# Design review of a nanobody against an anti-sigma factor antagonist

The target was an anti-sigma factor antagonist from Pseudomonadota.

Target sequence: MPISSKNNNGQSLLHIEGDMTIYTAAEMKDELMNHIVQPCEREIDLSEVSEMDSAGLQILILAKREAEKHGTSLRLIGHSRAVLDVLDMCNLASYFGDPVVLSCNENKGQ

Starting nanobody, numbered sequentially along the chain: ELQLVESGGGLVQAGGSLTVSCAASGFDIEFYTTGWSRQAPGKERELVAMIVGRTNTNYADTVEGRFTISRDNAKNTLYLQMNSLKPEDTAMYYCVASRAFLGLGRVENWDYWGQGTQVTVSG

Folding the sequences together gives this model.
């Protein structure tokens, strides 16, 4: 649950630590959505995320789409090992830089 | 210190092919989202292609099927192979990079830009 935020003149930086996986997904989704419905420019820093799976990635993609519905910008930053690994495991379709997860091969992590 | 330097542009006839390159220095392109943008005369800049993560490629509808983005991490170099070129592909082509992996659907969301290399397609 370690989402912390810092607000600076209408821009919000969310910092997420720990695991973004199927085991934490429901609580993380609820907390993240409470932040993104507010109308401000936002970055989410994932550099301290220790593990991520396809559920975590799908929550982030959902958050990006919800921010767009509210007319706000959301950028996801922090190419950590966890982020790069989940991006490699998943087949993505992108609508010009906003990936949609089509499938994931999580057996590569054996 | 972070630099992106494009090369390989030139004049080519419609229907022809051309590869442009981007040499990166000051960072490892493997750990950045990298791509290509272009600006035609009198037009807004537009995104053309990108690599998200290590292997996921994405293309603008106007170039899909004709252009291929790739990179060589050992050479720290990004490539754009352009086939079946049309006069409307005439533009300045820019190498682009970002620390972000989502939220990159607009050109203003890309942090680093090269100087560009001109591609001119004569009809």
């Amino acid at each position: 649950m370690p989402i912390s935020s810092k607000n600076n003149n209408g821009q919000s930086l969310l910092h997420i630590e720990g695991d973004m996986t199927i085991y934490t997904a429901a609580e993380m989704k609820d907390e993240l959505m409470n932040h993104i419905v507010q109308p401000c420019e936002r970055e989410i820093d994932l550099s301290e995320v220790s593990e991520m799976d396809s559920a975590g990635l799908q929550i982030l993609i959902l958050a990006k789409r919800e921010a767009e519905k509210h007319g706000t910008s959301l950028r996801l930053i922090g190419h950590s090992r966890a982020v790069l690994d989940v991006l490699d495991m998943c087949n993505l379709a992108s609508y010009f830089g906003d990936p949609v997860v089509l499938s994931c091969n999580e057996n590569k992590g054996q | 210190e972070l630099q992106l330097v494009e090369s390989g542009g030139g004049l080519v006839q419609a229907g022809g092919s051309l590869t442009v390159s981007c040499a990166a220095s000051g960072f490892d392109i493997e750990f950045y989202t990298t791509g290509w943008s272009r600006q035609a005369p009198g037009k807004e800049r537009e995104l053309v292609a990108m690599i998200v993560g290590r292997t996921n490629t994405n293309y603008a509808d106007t170039v899909e099927g004709r252009f291929t983005i790739s990179r060589d991490n050992a050479k720290n170099t990004l490539y754009l192979q352009m086939n079946s070129l049309k006069p409307e592909d005439t533009a300045m082509y820019y190498c682009v990079a970002s620390r972000a992996f989502l939220g990159l659907g607009r050109v203003e969301n890309w942090d680093y830009w090269g100087q560009g290399t001109q591609v001119t397609v004569s009809g």

All structures and binding changes here were predicted by computation, not measured.

1. The first variant combined Y32N, R54M and A100P. In its parent, the starting nanobody, Y32 (CDR1) grazed target H79, R54 (CDR2) formed salt bridges with target D85 and D88, and A100 (CDR3) rested against target R75. With these substitutions, binding was predicted to be far poorer, and no reliable pose emerged. Lost charge pairing or a proline-constrained loop could have been responsible, but the effects were not separated.

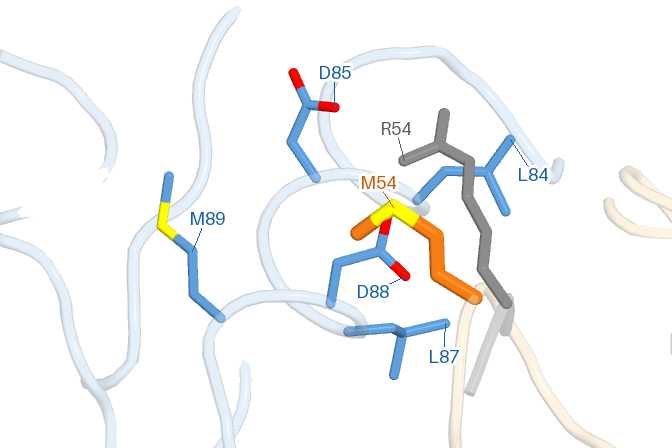
R54M overlaid on the parent's pose, with the old side chain gray, the new one orange and target residues including D85 and D88 blue. In every panel, a dashed line is a polar contact in that particular model; the text follows the consensus of the predictions, so the two can differ.

2. R106N replaced a CDR3 arginine that had no persistent target contact. Given this substitution, the variant was expected to fall short of the parent in binding. It could not be placed confidently on the target, and the contacts offered no explanation.

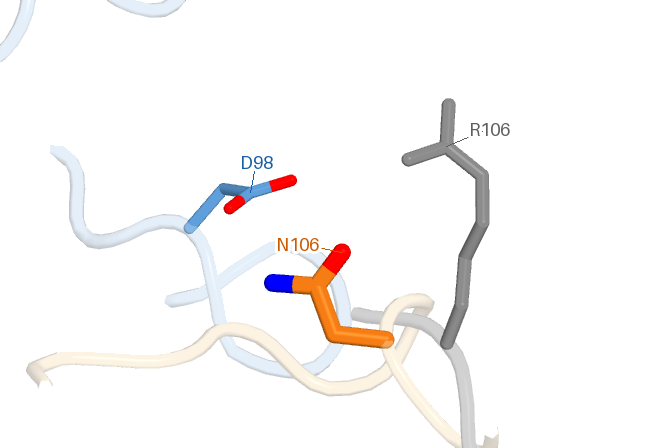
R106N overlaid on the parent's pose, with target D98.

3. T33I changed a CDR1 threonine that hydrogen-bonded to target H79. Once it was made, the modelled interaction stayed about as strong, and the parent was retained. Isoleucine only brushed target L87, but new backbone hydrogen bonds from elsewhere in the binder to target D88 and Y95 may have offset the lost hydroxyl.

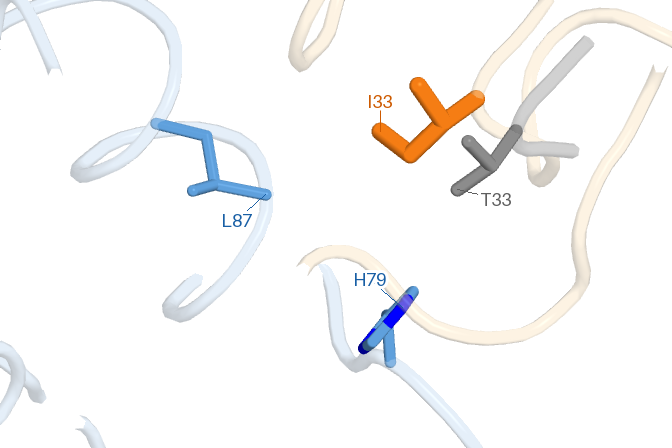
T33I with target H79 and L87.

4. A100D put an acid in place of the CDR3 alanine lying against target R75. Binding was predicted to be better, and this variant became the parent. D100 kept that contact, formed a salt bridge with target K64 and hydrogen-bonded to the backbone of target L76. The carboxylate probably suited this basic patch well enough to outweigh hydrogen bonds lost elsewhere.

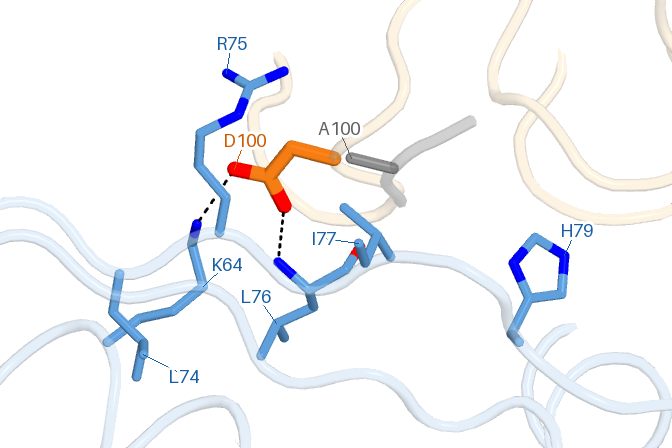
A100D with target K64, R75 and L76.

5. G103D added a side chain at a CDR3 glycine with no lasting target contact. The variant was expected to surpass the parent in binding and was carried forward. D103 paired with target K64, an attraction that apparently outweighed the nearby negative charge of target E68.

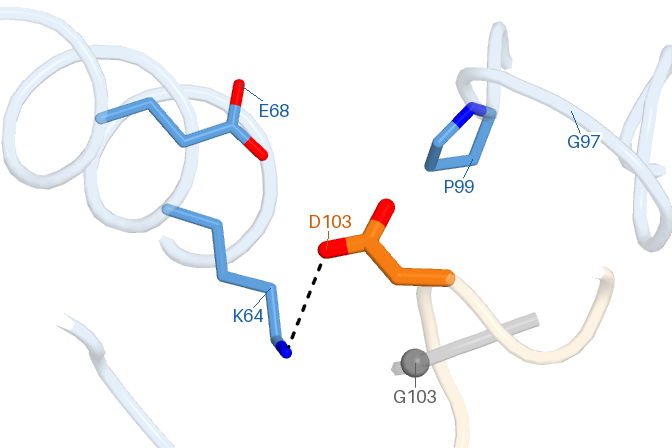
G103D with target K64 and E68.

6. L104Q replaced a CDR3 leucine that skimmed target Y95. Once it was made, the predicted interaction was undermined. Glutamine lay against target Y95 and hydrogen-bonded to target D98, but binder M50 and V52 lost their packing with that tyrosine. The new polar contact may not have repaid the disturbance to CDR2.

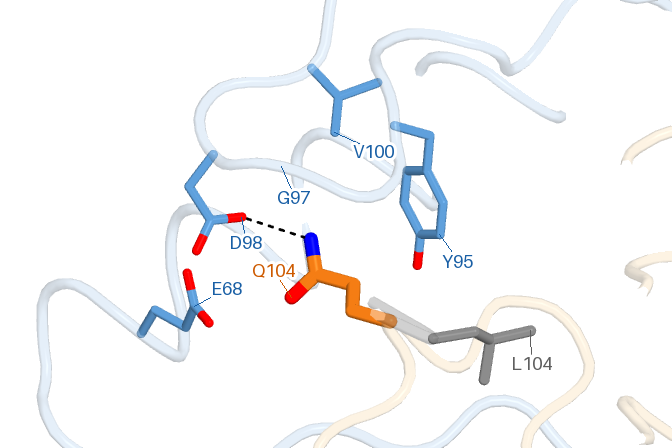
L104Q with target Y95 and D98.

7. F31Y added a hydroxyl to a CDR1 residue that leaned on target L84 and bonded through its backbone to target H79. Predicted binding was comparable, and the parent stayed. Tyrosine preserved both contacts, presumably because neither involved the added hydroxyl.

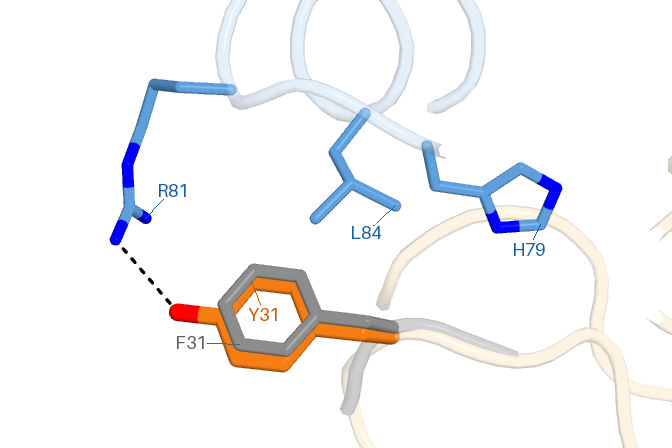
F31Y with target H79, R81 and L84.

8. R106K exchanged the CDR3 arginine, which by now formed salt bridges with target E68 and D98. The variant was expected to roughly equal the parent in binding and was not adopted. Lysine held no stable contact, so those bridges seemed dispensable. Taken with R106N, this hinted that positive charge mattered more than a particular pairing, although the parents differed.

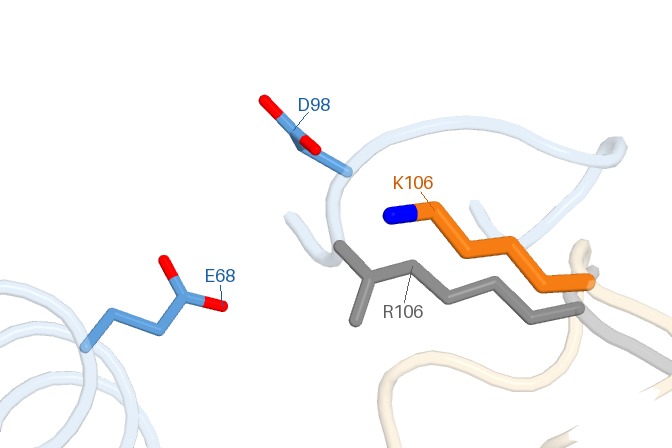
R106K with target E68 and D98.

9. N56S, D100A and N109W came together. N56 (CDR2) had hydrogen-bonded to target Y95 and the backbone of target L87 and C90. In CDR3, D100 had bridged target K64 and R75, while N109 grazed the latter. With all three made, the modelled interaction weakened. Tryptophan settled against target L74 and R75, but serine lost the hydrogen bonds and alanine the salt bridges. Variant 4 suggested that reverting D100 contributed.

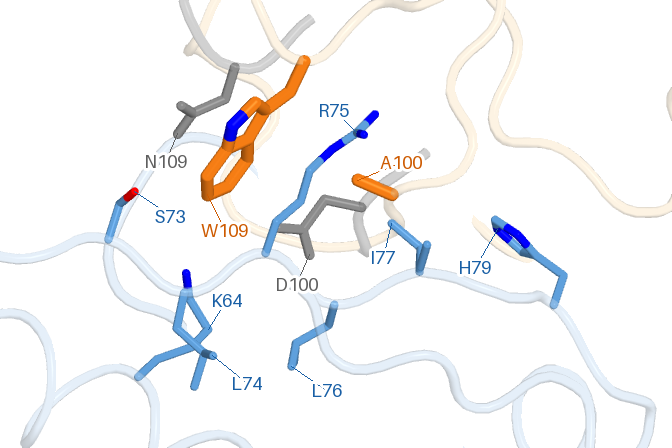
D100A and N109W with target K64, L74 and R75.

10. V52I enlarged a CDR2 valine that sat against target L87 and Y95. Binding was predicted to be comparable, so valine remained. Isoleucine kept only the contact with target L87, and the binder lost hydrogen bonds to target Y95 elsewhere. The contacts did not explain why this cost so little.

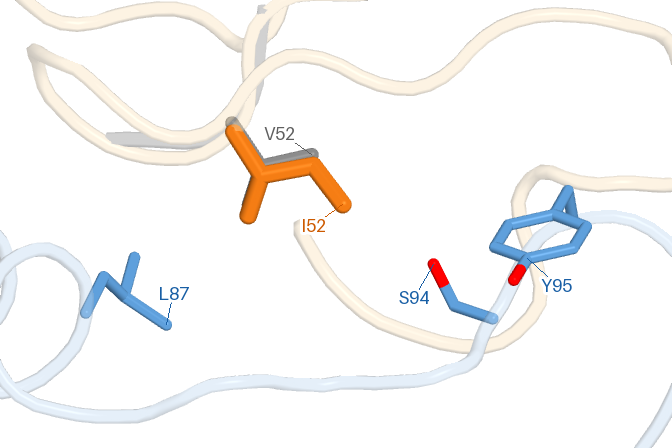
V52I with target L87 and Y95.

11. Y32F removed the hydroxyl from a CDR1 tyrosine in marginal contact with target H79. The variant was expected to bind much like the parent, which was kept. Phenylalanine made the same glancing contact, suggesting that the hydroxyl contributed little.

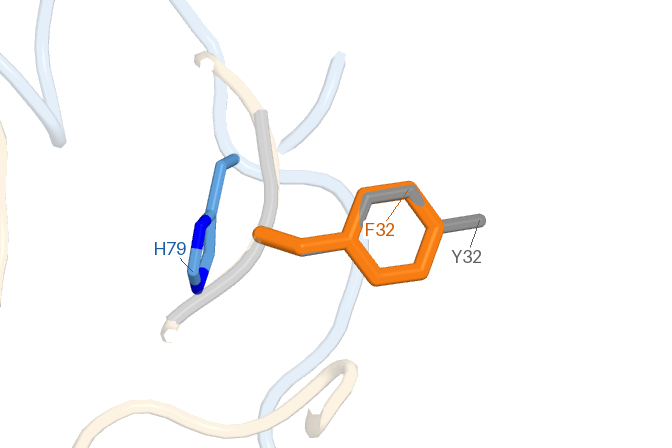
Y32F with target H79.

12. V52E introduced a charge where the CDR2 valine met target L87 and Y95. Once it was made, computed binding was preserved, and the parent stood. Glutamate lay against target L92 instead, while binder A60, F101 and L102 gained nonpolar contacts that may have compensated.

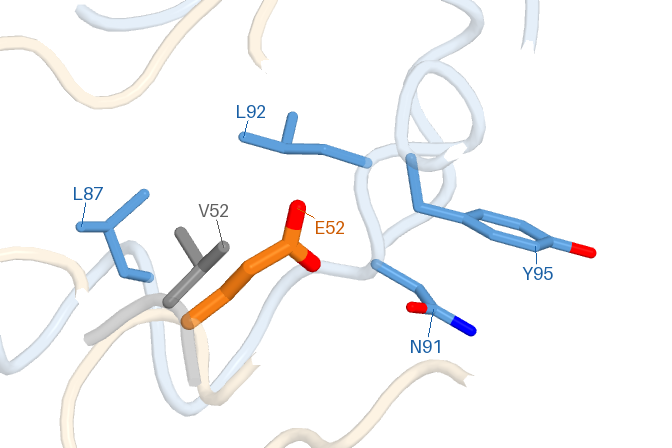
V52E with target L87, L92 and Y95.

13. V52L, R99H and N109D were combined. V52 had contacted target L87 and Y95, R99 (CDR3) had formed a salt bridge with target E43, and N109 had brushed target R75. Binding was predicted to be poorer. Leucine added contact with target L92 and aspartate stayed peripheral, while histidine remained against target I77 but lost the bridge. That loss was a plausible cause, though never isolated.

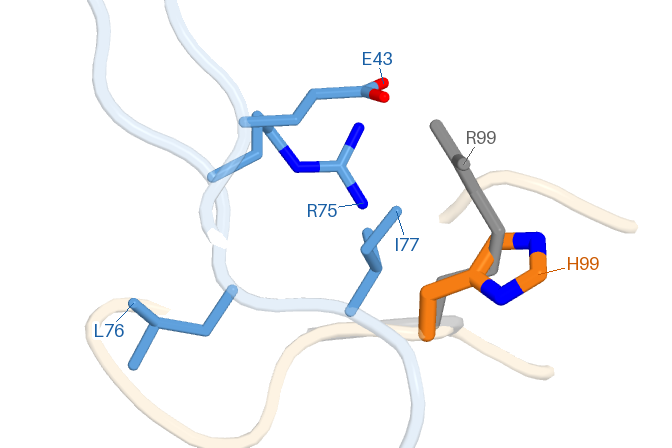
R99H with target E43, R75 and I77.

14. T33Q, R54N and F101Q altered all three CDRs. T33 had lightly touched target H79, R54 had paired with target D85 and D88, and F101 had nestled among target L46, L76, H79, V83 and L87. Given these substitutions, the variant was expected to bind less well than the parent. Q33 found no consistent partner, N54 lost the salt bridges, and Q101 made only hydrogen bonds to the target backbone. Lost hydrophobic burial, lost charge pairing or both probably accounted for the decline.

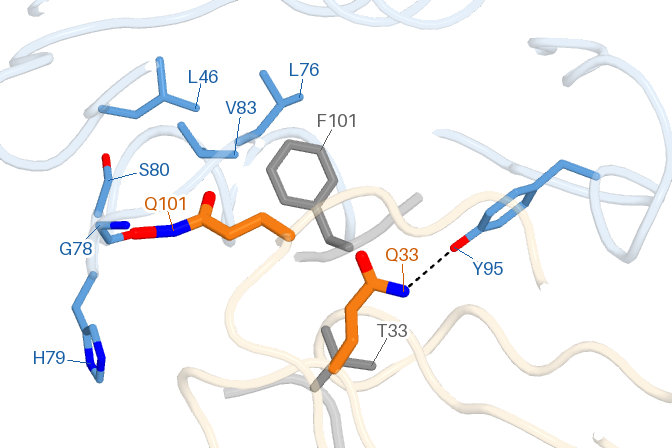
F101Q and T33Q with target L46, L76, H79 and V83.

15. E30Q neutralized a CDR1 glutamate that just reached target L84. The modelled interaction held at about the parent's strength, and the substitution was left out. Glutamine was equally peripheral, so the charge seemed unimportant.

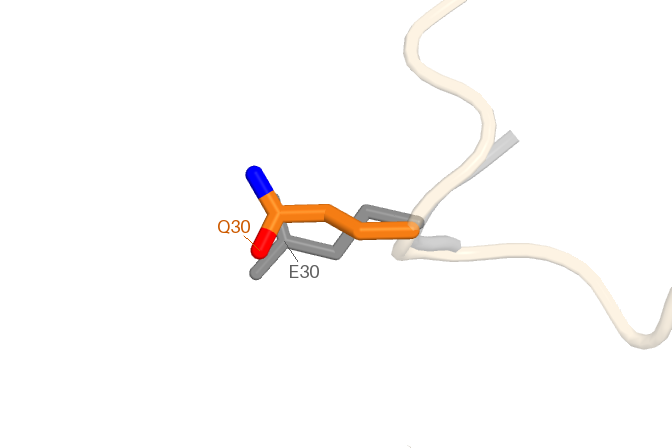
E30Q, with no target residue near enough to draw.

16. Y59H replaced a CDR2 tyrosine that skirted target F96. Predicted binding was comparable, leaving the parent unchanged. Histidine also made only faint contact, probably too little for the type of ring to matter.

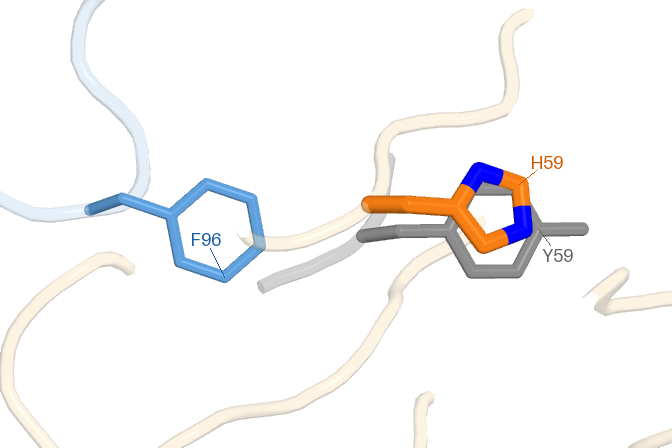
Y59H with target F96.

17. F31Y in CDR1 was combined with T55R and N58A in CDR2. F31 had contacted target H79 and L84, T55 had bonded through its backbone to target D88, and N58 had rested on target Y95 and F96. The variant was expected to surpass the parent in binding and was kept. Y31 and A58 preserved the earlier contacts, while R55 formed a salt bridge with target D88. Since F31Y alone had been neutral, extra positive charge beside the acidic helix was a plausible reason, but T55R was never separated from N58A.

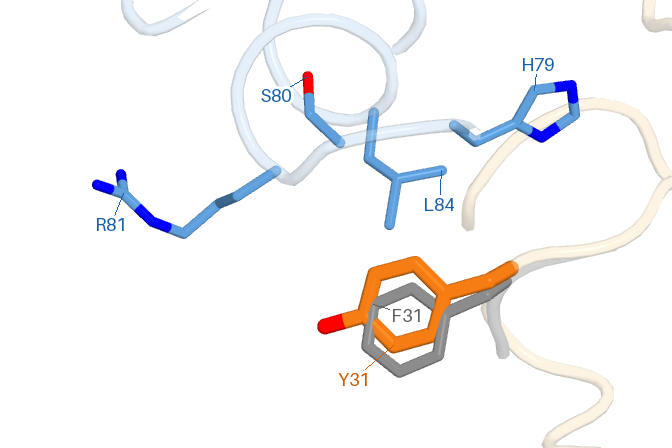
F31Y with target H79, S80, R81 and L84.

Variant 17 was the best design overall. It carried F31Y, T55R, N58A, A100D and G103D, had a confidently modelled interface, and was predicted to bind far better than the starting nanobody.

Final sequence: ELQLVESGGGLVQAGGSLTVSCAASGFDIEYYTTGWSRQAPGKERELVAMIVGRRNTAYADTVEGRFTISRDNAKNTLYLQMNSLKPEDTAMYYCVASRDFLDLGRVENWDYWGQGTQVTVSG

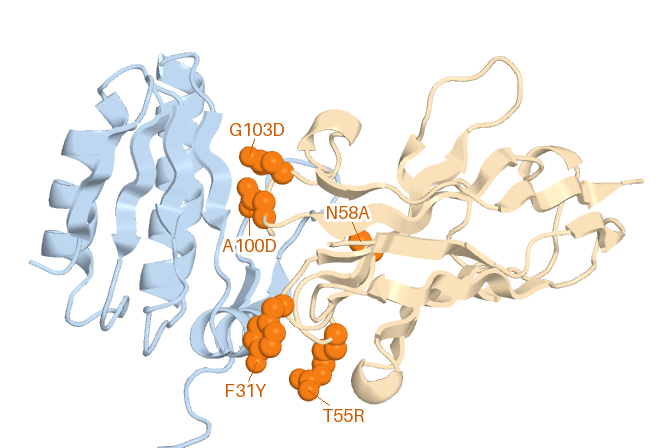
The final complex, with the target pale blue, the binder pale orange and side chains that differ from the start as orange spheres.

The predictions favored a binder that matched two oppositely charged patches on the target. Aspartates at binder positions 100 and 103 faced the basic patch of target K64, R65 and R75, and each improved predicted binding as a single substitution. Arginines at 54 and 55 faced the acidic patch of target D85 and D88, though their support came only from combined substitutions.

The favored interface also kept large hydrophobic side chains in CDR3, with F101 among target L46, L76, V83 and L87, and L102 against target I61 and P99. Binder L47, M50, V52, A58 and A60 covered the target's Y95 and F96 pair, while binder N56 supplied hydrogen bonds and R99 a salt bridge. Binder positions 30 to 33, 52 and 59 tolerated the single substitutions tried, without gain.

The predictions argued against glutamine at 104 and asparagine at 106, and against combinations that removed the charge of R54, R99 or D100 or the aromatic ring of F101.